Binding a Putative tRNA Methyltransferase from Prochlorococcus

The site on this putative tRNA (cytidine(34)-2'-O)-methyltransferase posed a problem of mixed chemistry. Its helices and loops presented nonpolar side chains, which shed water readily, alongside amides and basic residues, which need polar partners when buried. The binder was a 71-residue minibinder that met this surface with two helices.

Target sequence: MDKKIINKLSIALYEPRIPQNTGNIGRTCLAFDFDLHLILPLGFEINNKRLKRAGLDYWKYINLELHESFAHYSKFINPSRIIGFSKEGGIPLSKIEFQSNDSLLFGREDLGLPSHVKNKCDFMATIPMPGKSNSKNDNGVRSLNLSVACGIASFCSFNCLNHVEH

Starting binder sequence: NGETPEEASERRFDEFLPLDDELEGAVIAAWFRWIGKVDAGEEDEEAEEALEEAVRANLQAIKDYDEAEAQ

This is the structural model for those sequences.
Amino acid sequence: MDKKIINKLSIALYEPRIPQNTGNIGRTCLAFDFDLHLILPLGFEINNKRLKRAGLDYWKYINLELHESFAHYSKFINPSRIIGFSKEGGIPLSKIEFQSNDSLLFGREDLGLPSHVKNKCDFMATIPMPGKSNSKNDNGVRSLNLSVACGIASFCSFNCLNHVEH
Amino acid sequence: NGETPEEASERRFDEFLPLDDELEGAVIAAWFRWIGKVDAGEEDEEAEEALEEAVRANLQAIKDYDEAEAQ
Repeated sequence: MDKKIINKLSIALYEPRIPQNTGNIGRTCLAFDFDLHLILPLGFEINNKRLKRAGLDYWKYINLELHESFAHYSKFINPSRIIGFSKEGGIPLSKIEFQSNDSLLFGREDLGLPSHVKNKCDFMATIPMPGKSNSKNDNGVRSLNLSVACGIASFCSFNCLNHVEH
Repeated sequence: NGETPEEASERRFDEFLPLDDELEGAVIAAWFRWIGKVDAGEEDEEAEEALEEAVRANLQAIKDYDEAEAQ
């Protein structure tokens, strides 16, 4: 009788600014049974009274941790790897060999991850996107919304871990 | 404007509500189709165009939402 090993990952958001992204990412974490880490400060407020009144009861099922700083988050998840995501380079997402309890760290919608945080990641990852030549016109075609980026990474990492069950 | 701290919190919480999940799903599906071709060493202009269009639609919906909130 084979036991299915439940492999858990986490998504971490560094100082997220746009509440709709965080909300959608929370739904993604529920779908994959991932933990969610929010690294303060946020650009919005979250409280349980407001969640209940708005009918967003699914948030109570998210294993959510708020961290006052990156250092607090980093210590909290130790010894898990921190994989920082950036459009500016890194190991292509499709080539990453994910491990149980890896933490997938995404930066601010406007500024990404600051250099001092990137330097603390175990490695950086990027989501490959099609691009034609060296065009600098990024009218959104080569940029992904943060929630979509997290969704793609969640699918890839989940599939990677479940592939190795035998 | 005489808005209480609690009322300000409620207004910001409404910004927390998700946008159109169908458009996000379309981007994800198109990305997996496209990356599957890349990993196979295949060129698929149709898959590339579909992904670009899905991304464009998703970002446009976000812009439209932001503009409506500014009205």

All structures and binding outcomes here were computed, and no affinity measurement supports them. Each mutant was built from, and compared with, the baseline, meaning the best design so far. Mutations always refer to the binder.

1. The mutant W31I, W34K, Y65Q scored far below the baseline, and no reliable complex was predicted. On helix 1, W31 had lain against target L93, I127, I152 and C156 and hydrogen-bonded to the P128 backbone, while W34 covered target P128, M129 and P130. Y65, on helix 2, had touched target Q20. Losing broad aromatic surfaces probably mattered, though no mutation was isolated.

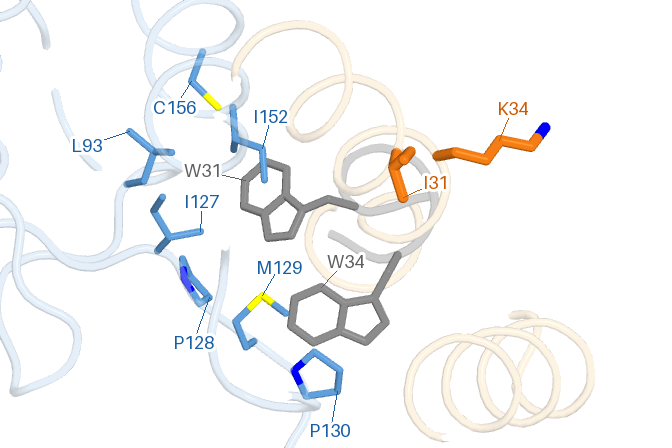
W31I and W34K overlaid on the earlier pose near target I127, P128, M129 and I152, with old side chains gray, new ones orange and target residues blue. Only one of the repeated predictions is pictured each time, with dashes for its possible hydrogen bonds; the text counts only contacts that most of the models share.

2. E15M left predicted binding about the same. The binder shifted, but neither glutamate nor methionine at this helix 1 position held a steady target contact.

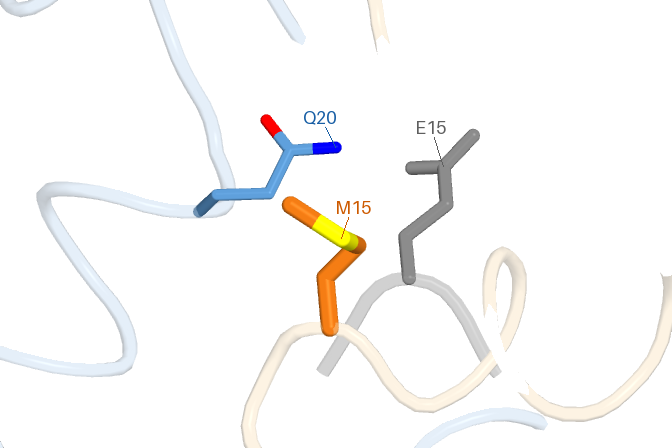
E15M near target Q20, with the old binder overlaid on the new pose.

3. With S9M, F16Q and N58L, predicted binding was far weaker and the pose uncertain. F16 had rested against target P19, G23 and W59, a largely nonpolar patch that glutamine would probably suit less well. S9 had lacked a stable partner and N58 only grazed target N145 and V148, but either mutation could have contributed.

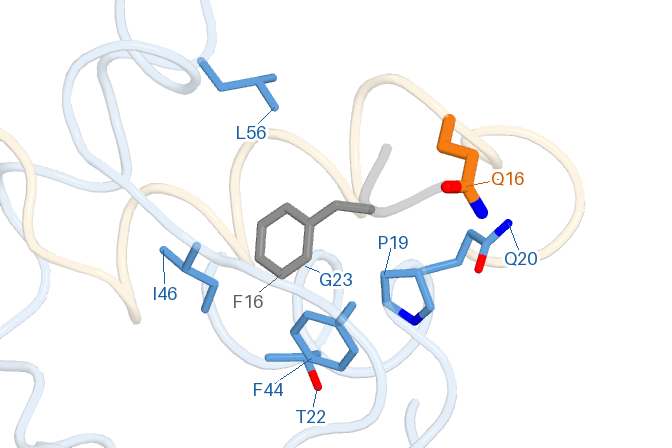
F16Q overlaid on the earlier pose near target P19, Q20 and G23.

4. R12N, F13L and V27E together came out behind in the prediction. Binder residues 12 and 13 had little target contact before or after. E27 kept valine's contact with target V148, reached L144 and hydrogen-bonded to N145, but the binder moved and W31 lost target L93 and C156. The new bonds may not have repaid the cost of placing a charge among nonpolar groups.

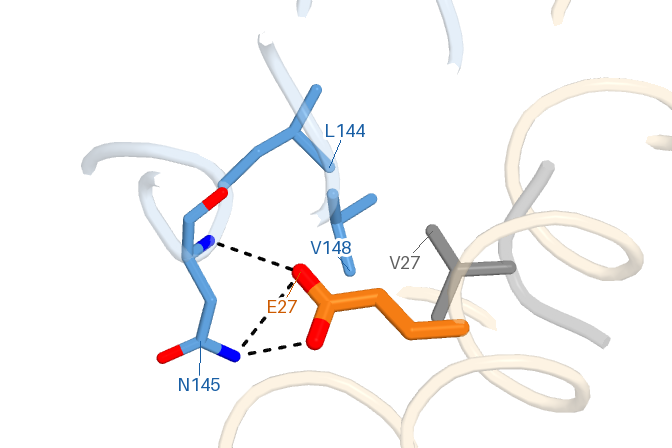
V27E beside target L144, N145 and V148.

5. The combination R12K, I35R, D39L was predicted to weaken binding greatly. At position 35, nonpolar contact with target P128 gave way to a hydrogen bond with S94. L39 could not keep aspartate's salt bridge to target K95, and residue 12 lost its faint contact with R50. In the altered pose, W31 also left target L93.

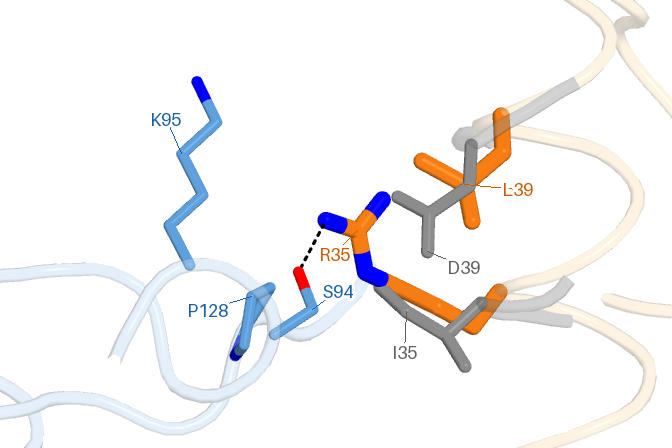
I35R and D39L near target S94, K95 and P128.

6. R12K alone scored level with the baseline. Lysine kept the positive charge and gave up only a marginal contact with target R50. This pointed to I35R, D39L or both as the source of the preceding loss.

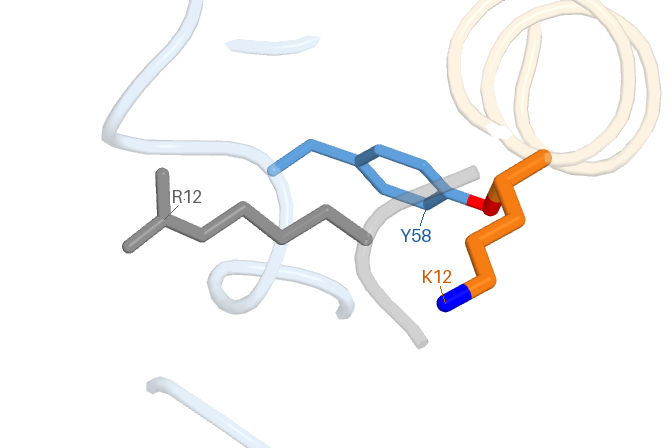
R12K near target Y58, with the old binder overlaid on the new pose.

7. The mutant R12P, E48D, Y65R fell far behind in the prediction and yielded no dependable pose. R12 had skimmed target R50, while E48 and Y65 had contacted P130 and Q20. Proline could have disrupted helix 1, aspartate shortened the reach toward P130, and arginine removed an aromatic ring, but these effects could not be separated.

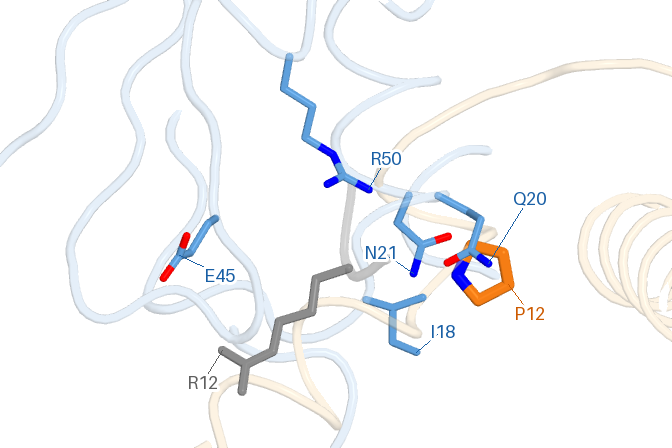
R12P overlaid on the earlier pose near target Q20, E45 and R50.

8. E10F, R11I and K63A made no appreciable difference to predicted binding. None of the original residues had engaged the target steadily. After a change in pose, F10 merely brushed target E45, I46 and R50, so the added nonpolar surface apparently found little to cover.

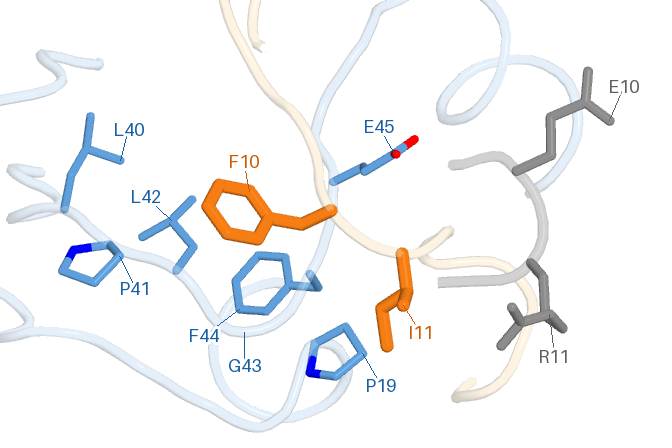
E10F and R11I near target F44 and E45, with the old binder overlaid on the new pose.

9. E48R was predicted to strengthen binding and became the baseline. Arginine, like glutamate, lay against target P130, so that contact did not explain the gain. The binder settled differently, with S9 hydrogen-bonding to target R50 and F13 meeting Q20 and R53. These distant gains may have outweighed the lost contacts of D39 with target K95, L51 with M129 and Y65 with Q20.

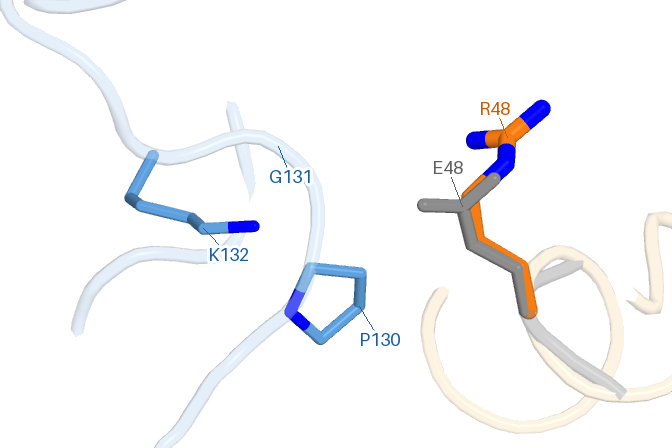
E48R beside target P130, G131 and K132.

10. A29S scored far below the new baseline. Neither residue had a steady target contact, yet the binder moved. Y65 gained a hydrogen bond to target Q20, but F13 lost Q20 and R53, and D14 lost its salt bridge to R53. Serine favors helices less than alanine does and may have unsettled helix 1.

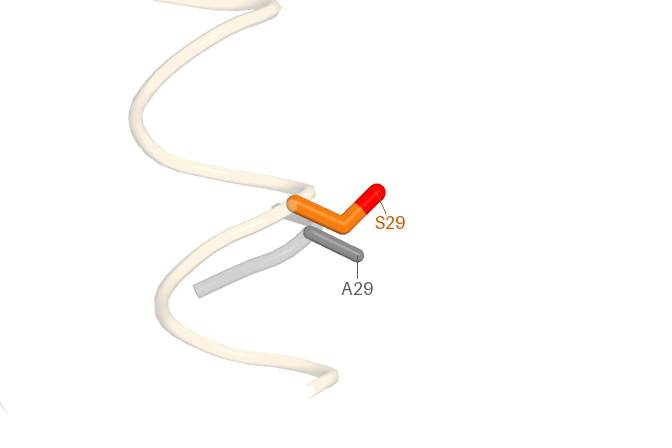
A29S, with no target residue close enough to be drawn.

11. Predicted binding was essentially unchanged by S9E, E24A and D39E. A24 gave up glutamate's hydrogen bonds to target N145 and S147 and most of its contact with V148. Meanwhile, E9 replaced a hydrogen bond to target R50 with a salt bridge, and E39 turned a light touch on S94 into a hydrogen bond. Gains and losses may have cancelled.

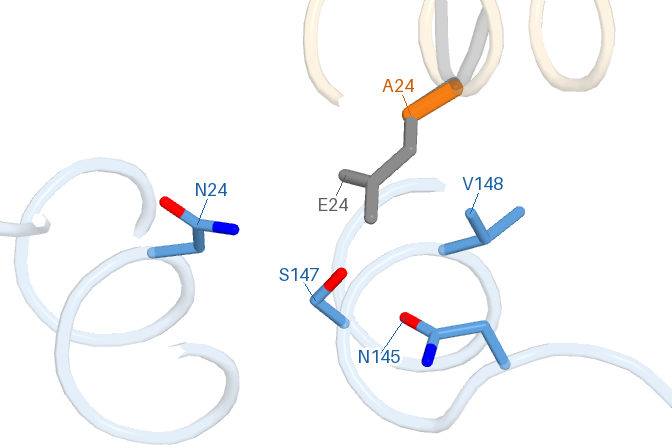
E24A near target N24, N145, S147 and V148.

12. The mutant A8E, E24W, Y65F came out ahead in the prediction, and all three mutations joined E48R in the baseline. Where E24 had hydrogen-bonded to target N145 and S147, W24 spread over target N24, S147 and V148, bonding to N24 and the S147 backbone. F65 lost tyrosine's hydrogen bond to target R50, and residue 8 stayed out of contact. Elsewhere, L51 regained target M129 and I28 lost I152. Tryptophan's combination of broad surface and hydrogen bonding was the likeliest benefit, though it was not tested alone.

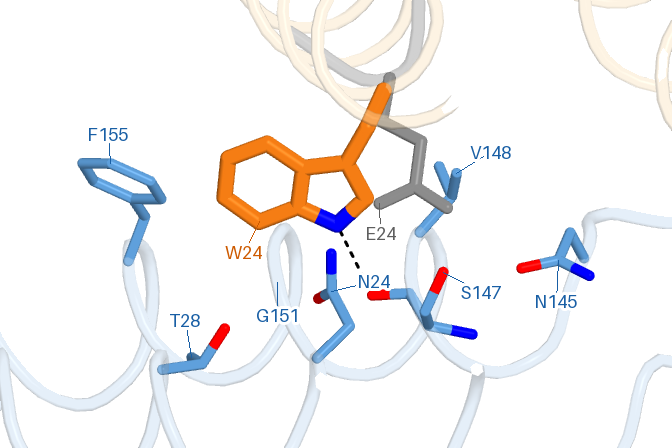
E24W among target N24, S147, V148 and G151.

13. D39Q scored on a par with the baseline. Both side chains only grazed target S94. With the K95 salt bridge already gone, the negative charge seemed dispensable.

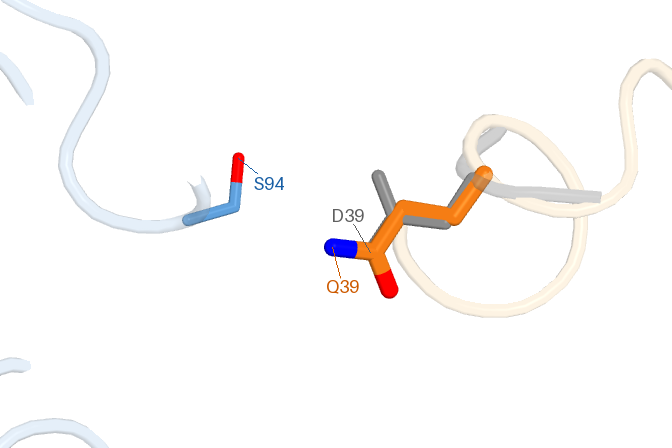
D39Q beside target S94.

14. Predicted binding was weaker with D14Y. Tyrosine lay against target R53 but could not reproduce aspartate's salt bridge, and binder W24 lost its hydrogen bond to target N24. R53 appeared better served from this position by an opposite charge than by a ring.

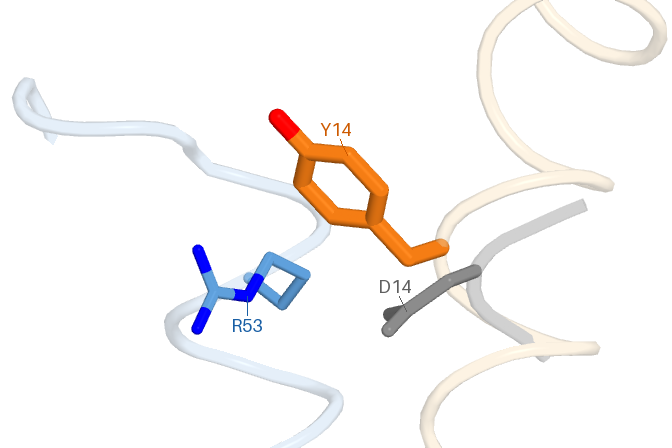
D14Y beside target R53.

15. W24S, W31Y and F65Y together were predicted to weaken binding. S24 lost tryptophan's hydrogen bonds and scarcely reached target S147 and V148. Y31 kept target I127 and I152 and added M129, but lost C156 and the bond to the P128 backbone. Neighboring nonpolar contacts rearranged, and Y65 recovered its bond to target R50. The smaller residues at 24 and 31 probably fitted less well, though their shares were unresolved.

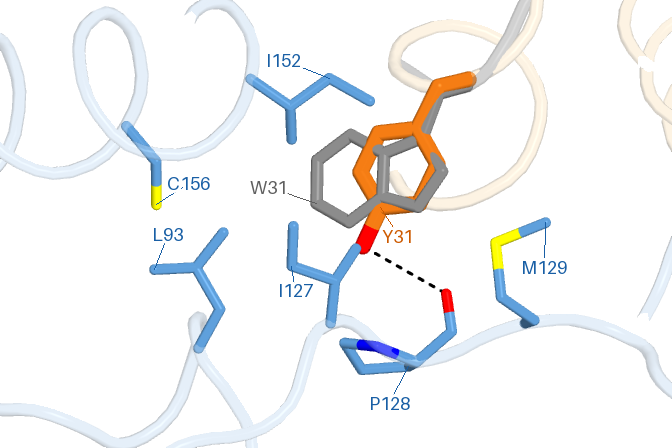
W31Y near target I127, P128, M129, I152 and C156.

16. E6A neither raised nor lowered predicted binding appreciably. A faint contact with target K49 disappeared and binder I35 gained one with S94, consistent with a peripheral role for position 6.

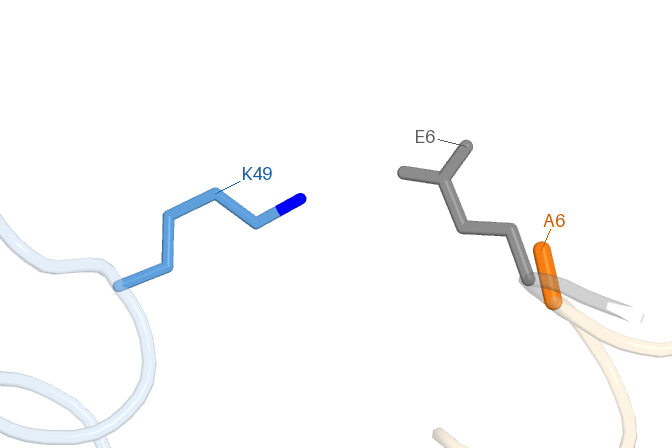
E6A near target K49.

The best design was the mutant from paragraph 12, carrying A8E, E24W, E48R and Y65F. It scored far above the start, with a confidently predicted interface.

Final binder sequence: NGETPEEESERRFDEFLPLDDELWGAVIAAWFRWIGKVDAGEEDEEAREALEEAVRANLQAIKDFDEAEAQ

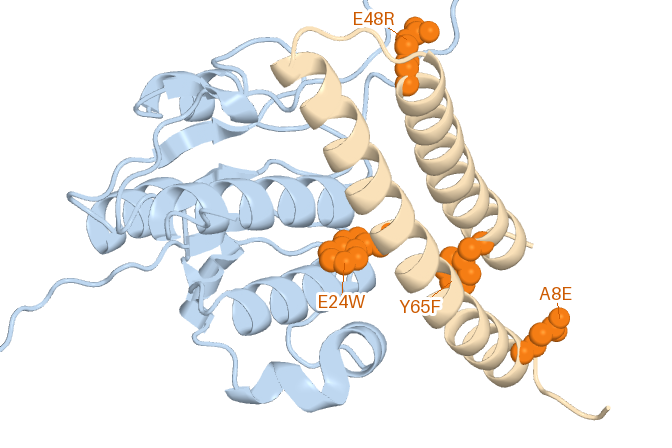
The final complex, with the target pale blue, the binder pale orange and side chains that differ from the start as orange spheres.

The predictions favored a nonpolar center along helix 1. Tryptophans at binder positions 24 and 31 supplied both surface and hydrogen bonds, the first around target N24, S147 and V148, the second around I127, P128, I152 and C156. Binder V27, I28 and F32 covered the target helix from V148 to C156, while W34, I35 and L51 met the P128–P130 loop. Beside that loop, arginine was preferred to glutamate at binder position 48.

The target's basic patch was matched by acids, with binder D14 pairing with R53, E10 with R50 and R53, E69 with R50 and D21 with R27. Binder F13 added aromatic contact there. The predictions disfavored tyrosine at 14 and serine at 29, as well as combinations that shrank the tryptophans, put charges at 27 or 35, or included glutamine at 16 or proline at 12.